Biochemist: The target is a bacterial DUF433 domain-containing protein: MPLPIQADLPPLCESQDGVVRIAGTRIPLERVVRAFCAGATPEQIAQDFDVLSLEVVYAVINYYLHHRQEVDAYLATADEEAAERKAISQERFDPTGVRARLLAKRDGA

The starting binder is a nanobody: QLQLVESGGGLVQAGGSMRLSCAASRNIKGYSMGWHRQAPGKQRELVAKILFFLTDYADSVKGRFTISRDNTKNTVYLQMNSLKVEDTAVYYCAARRPFDSRTYWGQGTQVTVSS

Predicted complex (target, then binder):
């Protein structure tokens, strides 16, 4: 009897907010990929995220390694959005620029 | 700003096929892209979305519609087969960054399916 050979779907889904999460969990893809890129082993990641089985962690990392360009672009786009949100927040809480001037004097003067 | 322009809509007979295109004004590689539709008197509803190779479809279109993207052309497609009269709607291209509360919309393209 031949061994069935078929591709497994990655355990990933896109939620309504445009975020890719690990299926059946609230863990964003970003968390697993960034831990892996920082040097964590799949075993360490599975220990750190107890809702994630080792099988699932390996599947996510395999997906990343096969789609590095797409996932890196996704993470960069998430970083761009976060930077834009931070800049908007800082502008709203310093309408006169007084805080920015004080910080610049402390850092550069 | 990201701008989205739909094309490919028009009149088609029931059982027919049609392909919609959505051209983006900038690189969409990291964006969640989608198609929504709004029939007269109804709320806008998600039809299909794609991020990487991850796709999702409304139950009413599964097996008949296929979303795809060509990142080298900054273009997203919706292939619509076995069209039904209830598929008649204005179809909108949508784009969303991860964690962004804002959705970028095209102006829409009319699809009319006649019996």
């Amino acid at each position: 009897m031949p061994l069935p050979i078929q591709a497994d779907l990655p355990p990933l889904c896109e939620s309504q907010d445009g975020v890719v999460r690990i299926a059946g969990t609230r863990i964003p893809l970003e968390r697993v990929v960034r831990a892996f890129c920082a040097g964590a082993t799949p075993e360490q990641i599975a220990q750190d995220f107890d809702v994630l089985s080792l099988e699932v962690v390996y599947a996510v990392i395999n997906y990343y390694l096969h789609h590095r360009q797409e996932v890196d672009a996704y993470l960069a786009t998430a970083d761009e959005e976060a930077a834009e949100r931070k800049a908007i927040s800082q502008e709203r809480f310093d309408p006169t620029g007084v805080r920015a001037r004080l910080l610049a004097k402390r850092d550069g003067a | 700003q990201l701008q989205l322009v739909e094309s490919g809509g028009g009149l088609v007979q029931a059982g027919g096929s049609m392909r919609l295109s959505c051209a983006a004004s900038r690189n969409i590689k990291g964006y969640s892209m989608g198609w929504h539709r709004q029939a007269p008197g109804k709320q806008r509803e998600l039809v299909a979305k794609i991020l990487f190779f991850l796709t999702d479809y409304a139950d009413s279109v599964k097996g008949r519609f296929t979303i795809s993207r060509d990142n080298t052309k900054n273009t997203v497609y919706l292939q619509m087969n076995s069209l039904k009269v209830e598929d008649t709607a204005v179809y909108y291209c949508a784009a969303r960054r991860p964690f962004d509360s804002r959705t970028y919309w095209g102006q829409g393209t009319q699809v009319t399916v006649s019996s």

How does it sit?

Structural biologist: All structures and binding effects here are computed, not measured. Numbering runs sequentially along each chain, without an antibody scheme. The binder's CDR2 lays L51, F52 and L54 against a patch that includes target V20 and Y74. In CDR1, S32 hydrogen-bonds to target E14, and R26 pairs with E80. CDR3 reaches from the target's D17 loop to an acidic helix, where binder R97 and R102 form salt bridges with E84.

Biochemist: What does the binder mutation F52→M do?

Structural biologist: It comes out ahead in the prediction and becomes the current lead. Methionine keeps the ring's contacts with target E70, V71 and Y74 but trades Y63 for V20, while binder L54 gains target C13. A flexible hydrophobic chain may fit more comfortably between helix and strand.

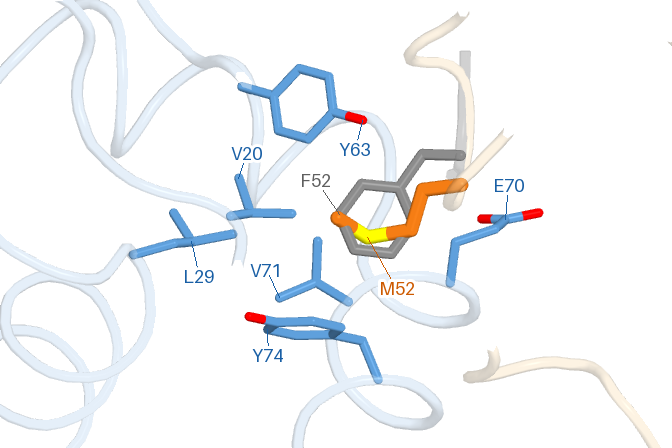
F52→M, with the old side chain gray, the new one orange, and target residues including V20, Y63 and Y74 blue. Each close-up shows one of several predicted models, with close polar atoms joined by dashes; the text goes by what most predictions agree on, which may be fewer bonds.

Biochemist: And L54→V, nearby in CDR2?

Structural biologist: That is predicted to weaken binding greatly. Leucine rests on the target's strand residues L12, C13 and V20, whereas the valine variant cannot be placed reliably. The shorter side chain may lack the reach.

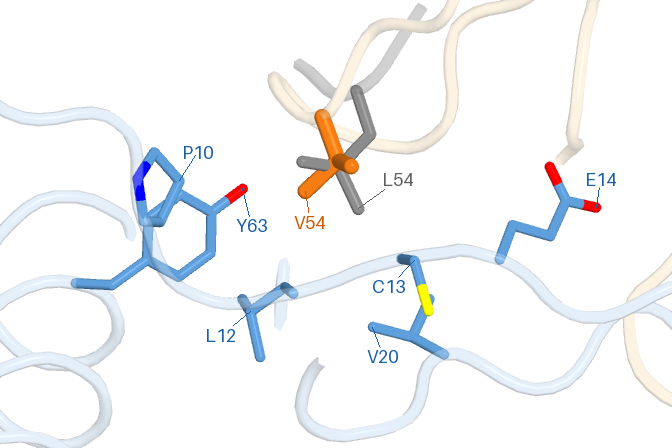
L54→V beside target L12, C13 and V20.

Biochemist: What about S32→T in CDR1?

Structural biologist: It falls far behind in the prediction. Serine hydrogen-bonds to target E14. Threonine retains a hydroxyl, yet no dependable binding arrangement emerges, suggesting little room for its extra methyl group.

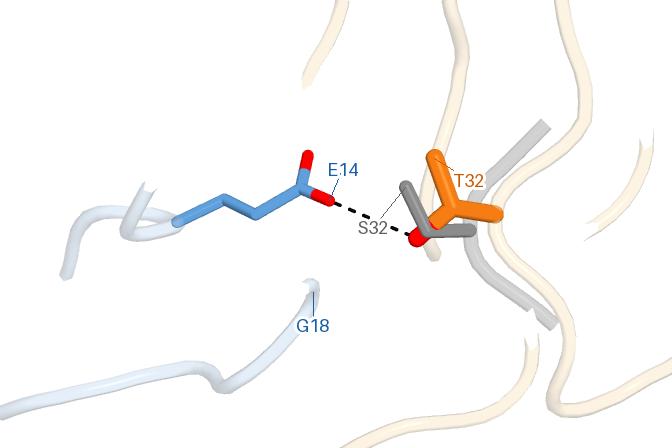
S32→T with target E14 and G18.

Biochemist: How does R96→T/F99→R in CDR3 fare?

Structural biologist: The pair is predicted to weaken binding. Threonine loses R96's hydrogen bond to the target's Q16 backbone and its contact with D17. R99 gives up target P28 and forms a salt bridge with E30, but sits near the target's similarly charged R21. Binder K29 also leaves target E70. Either mutation could be responsible.

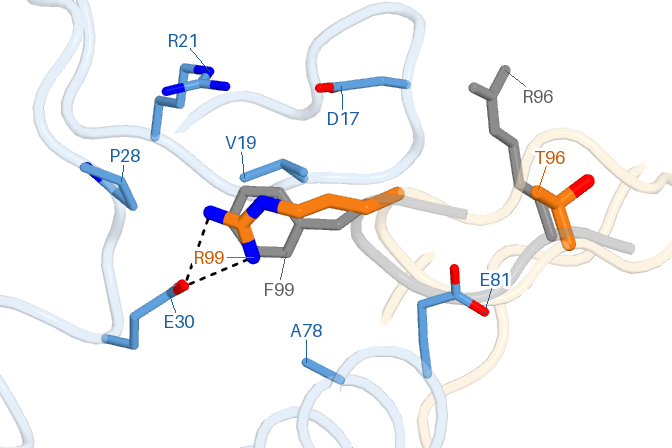
R96→T/F99→R among target D17, R21, P28 and E30.

Biochemist: And L51→I/R97→P, spanning CDR2 and CDR3?

Structural biologist: The prediction puts it far behind, with no trustworthy placement. In the current lead, L51 touches target E14, V20 and Y74, while R97 lies along T77 and E81 and pairs with E84. Proline removes that charge and constrains the backbone, but this variant cannot separate its effect from isoleucine's.

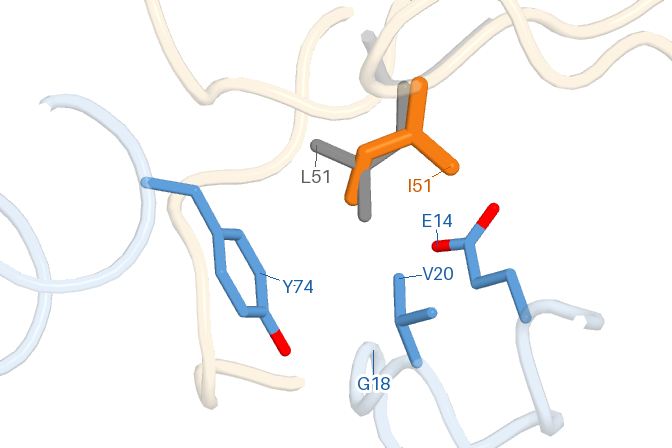
L51→I, one of the paired mutations, near target E14, V20 and Y74.

Biochemist: What happens with R102→Y in CDR3?

Structural biologist: Predicted binding weakens. The salt bridge to target E84 disappears, and tyrosine finds no lasting contact. A positive charge seems better suited to this acidic helix.

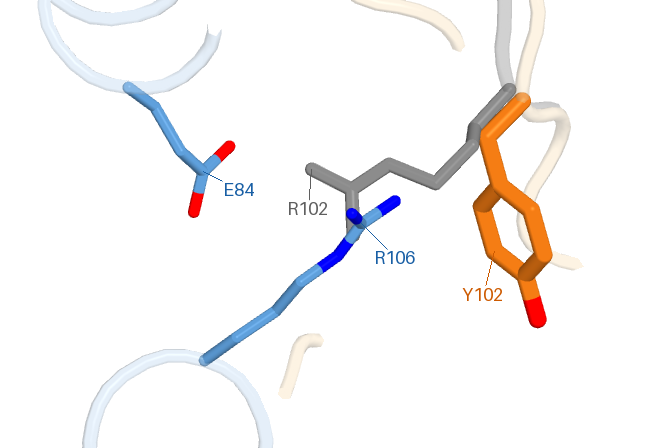
R102→Y with target E84 and R106.

Biochemist: What about M52→R in CDR2?

Structural biologist: It comes out far behind in the prediction, and how it would sit is uncertain. Methionine lies against target V20, E70, V71 and Y74. Despite the nearby glutamate, burying a charge among mostly hydrophobic neighbours is probably costly.

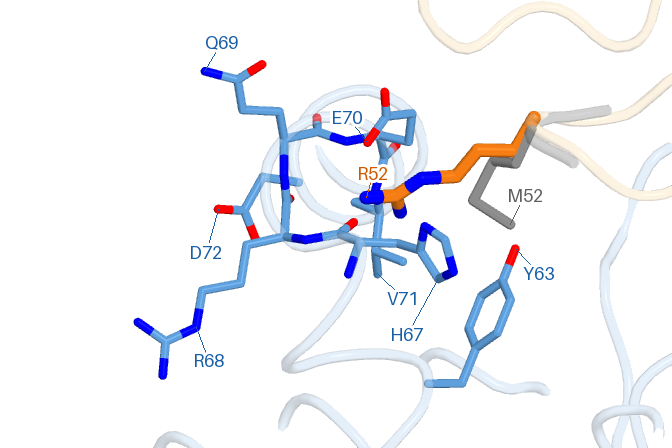
M52→R, laid onto the earlier design's pose, near target Y63, E70 and V71.

Biochemist: And next door, L51→M?

Structural biologist: Binding is predicted to weaken sharply. Leucine nestles against target E14, V20 and Y74, but methionine yields no convincing complex. Both are hydrophobic, so leucine's branched shape may matter.

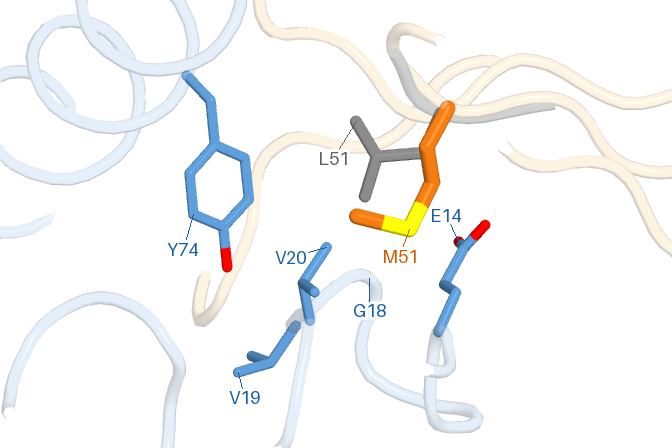
L51→M, laid onto the earlier design's pose, beside target E14, V20 and Y74.

Biochemist: How about L54→F?

Structural biologist: That lands far behind in the prediction. The ring keeps target L12 but exchanges C13 and V20 for P10 and Y63, while binder F99 gains target A78. Together with the valine result, this suggests that leucine's size and shape match the strand surface.

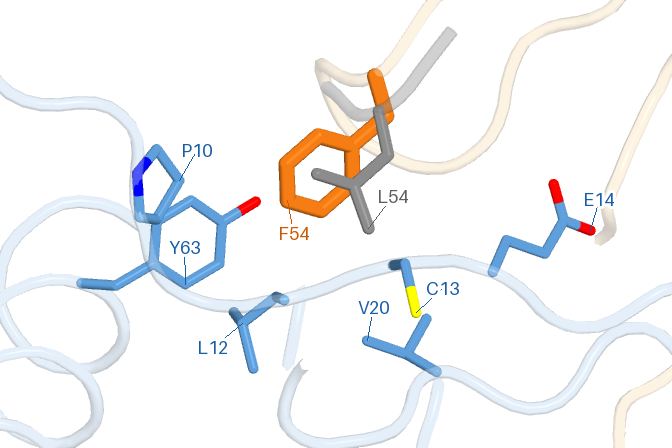
L54→F among target P10, L12, C13, V20 and Y63.

Biochemist: What does K29→I/M52→L do, across CDR1 and CDR2?

Structural biologist: It is predicted to strengthen binding, and both mutations enter the current lead. I29 touches target E70 and A73, as lysine does. L52 keeps E70 but loses V20, V71 and Y74. These contacts don't explain the gain, and neither mutation can be credited alone.

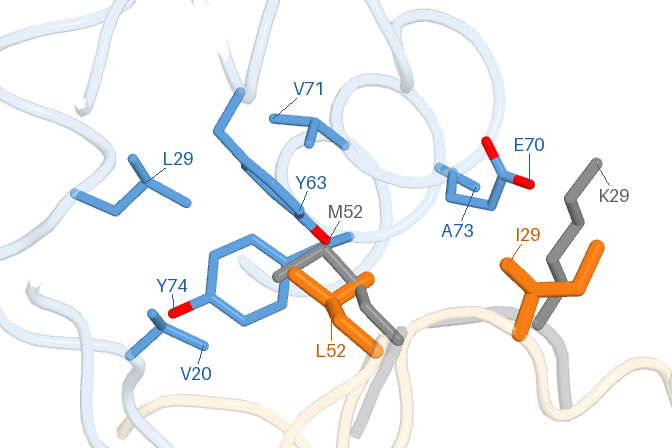
K29→I/M52→L with target V20, E70, A73 and Y74.

Biochemist: And R26→K in CDR1?

Structural biologist: The prediction is about level, so the current lead keeps arginine. Lysine loses the salt bridge to target E80 without a stable replacement, suggesting that this pairing contributes little.

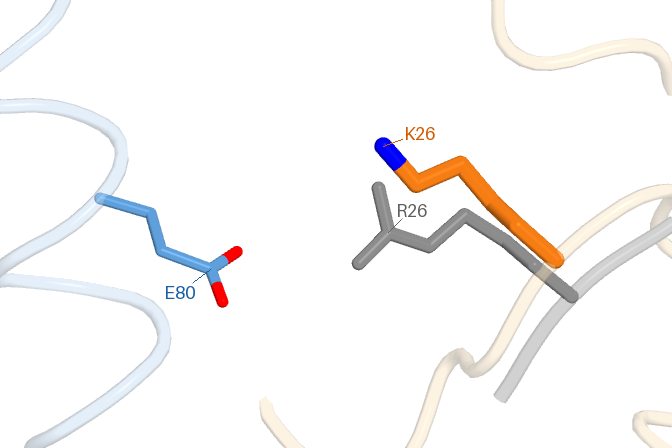
R26→K beside target E80.

Biochemist: What about D100→N in CDR3?

Structural biologist: It is predicted to weaken binding greatly. Aspartate sits near target E81, a like charge. Asparagine hydrogen-bonds to E81 instead, and binder R97 gains a salt bridge there. However, binder F53 loses target Y63, and binder R102 loses E84. Those losses may outweigh the attractive local chemistry.

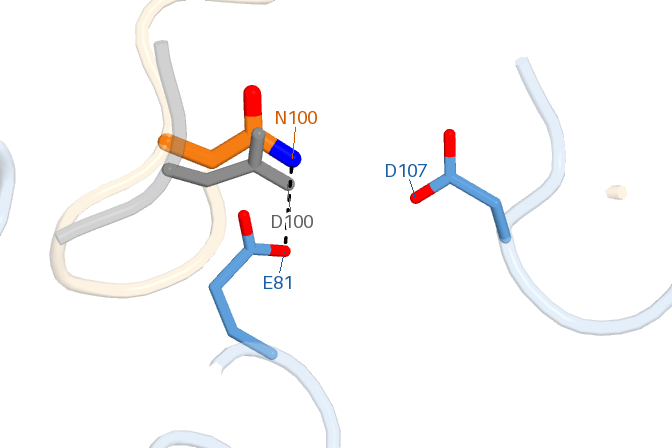
D100→N with target E81 and D107.

Biochemist: And combined with a CDR1 mutation, as G30→M/D100→N?

Structural biologist: This also trails far behind in the prediction, with no reliable placement. Binder G30 only grazes target A73, Y74 and T77. Methionine might crowd that helix, but D100→N already fares badly alone, so methionine's role is unclear.

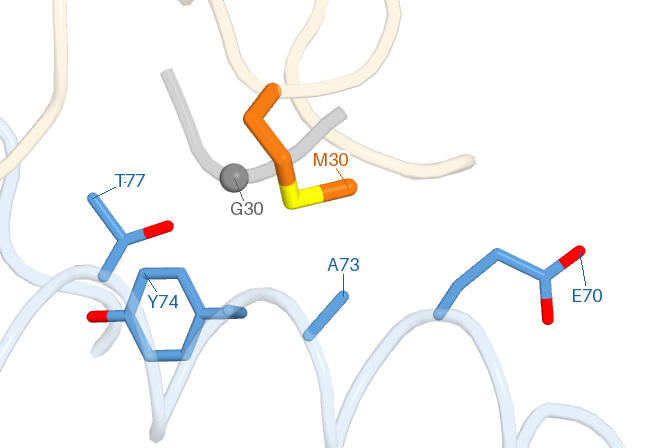
G30→M near target A73, Y74 and T77.

Biochemist: How does L52→I compare?

Structural biologist: Predicted binding is much weaker. Isoleucine adds target Y63, V71 and Y74 to leucine's E70 contact, and binder F99 gains A78, but binder R102 loses its salt bridge with E84. Branching closer to the backbone may shift the binder, so touching more residues need not mean a better fit.

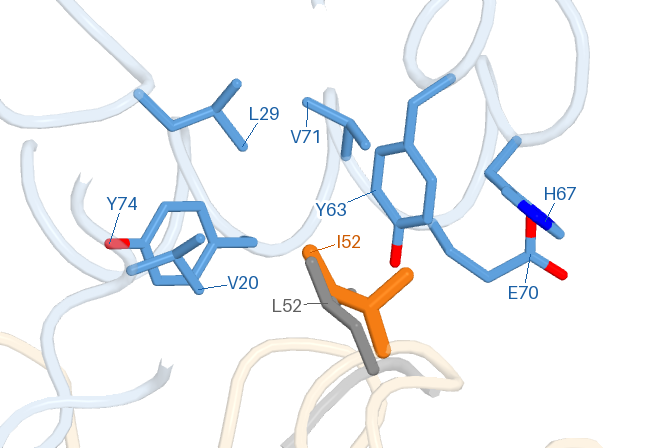
L52→I among target Y63, E70, V71 and Y74.

Biochemist: What happens with D100→I?

Structural biologist: It comes out far behind in the prediction. Isoleucine removes the negative charge beside target E81, yet no credible complex results. Given the asparagine result, aspartate may help shape CDR3, though its target contacts don't show why it is preferred.

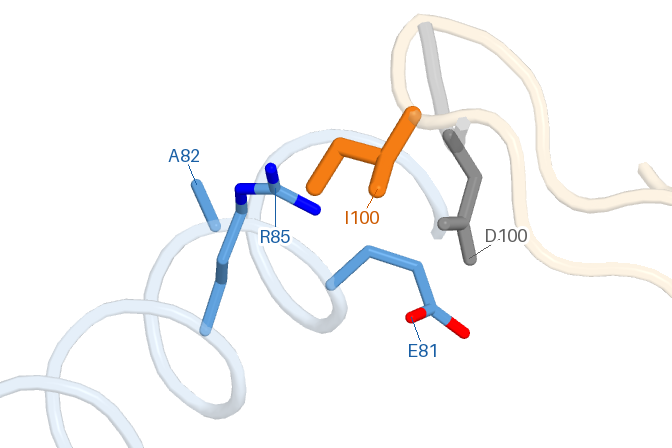
D100→I beside target E81, A82 and R85.

Biochemist: And L51→I by itself?

Structural biologist: It falls behind in the prediction. Isoleucine still touches target E14, V20 and Y74, but binder F53 loses target Y63. The altered branching may disturb neighbouring CDR2 packing.

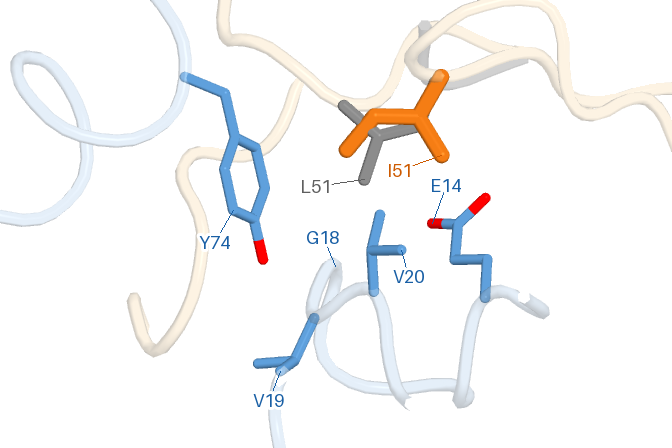
L51→I with target E14, V20 and Y74.

Biochemist: What about F99→Y in CDR3?

Structural biologist: That is predicted to strengthen binding and joins the current lead. Tyrosine preserves the backbone hydrogen bond with target D17 and the packing on V19. It gives up P28 but touches and hydrogen-bonds to E30. The added hydroxyl plausibly explains the gain, reaching that glutamate without bringing a charge near target R21.

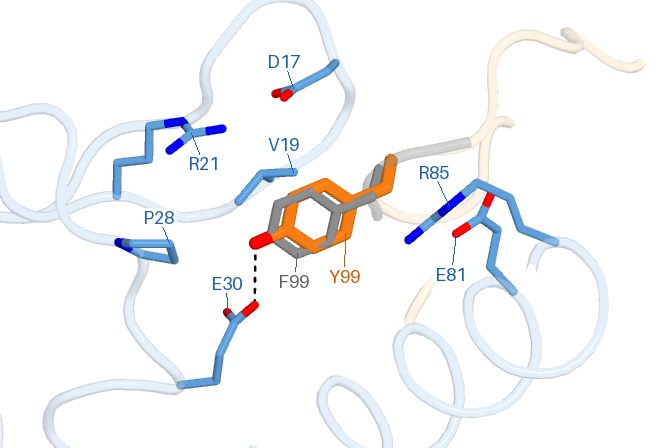
F99→Y among target D17, V19, P28 and E30.

Biochemist: Which variant ranks highest overall?

Structural biologist: The one carrying K29→I/F52→L/F99→Y, which comes out far ahead of the start in the prediction and has a confidently modelled interface: QLQLVESGGGLVQAGGSMRLSCAASRNIIGYSMGWHRQAPGKQRELVAKILLFLTDYADSVKGRFTISRDNTKNTVYLQMNSLKVEDTAVYYCAARRPYDSRTYWGQGTQVTVSS

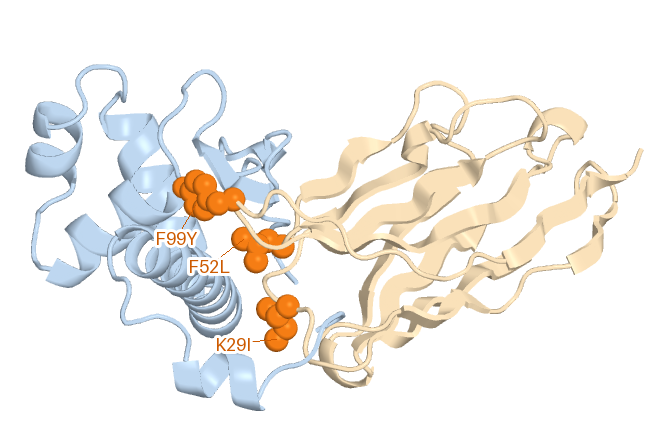
The final complex, with the target pale blue, the binder pale orange, and the side chains from K29→I/F52→L/F99→Y as orange spheres.

Biochemist: So what does this target want from a binder?

Structural biologist: The predictions favor precisely shaped hydrophobic side chains in CDR2: leucine at 51 against target V20 and Y74, and at 54 against L12, C13 and V20. Position 52, beside target E70 and Y74, suits methionine, or leucine when accompanied by binder I29.

Around that patch, they favor a small serine at binder position 32 for target E14, tyrosine at 99 for E30, and arginine at 102 for E84. Binder R96 and R97 also contact the target, though neither is changed in isolation, while position 26 accepts arginine or lysine.

They disfavor isoleucine at binder positions 51 and 52, methionine at 51, arginine at 52, valine or phenylalanine at 54, and threonine at 32. They also favor leaving binder D100 in place, despite its like-charged neighbour on the target.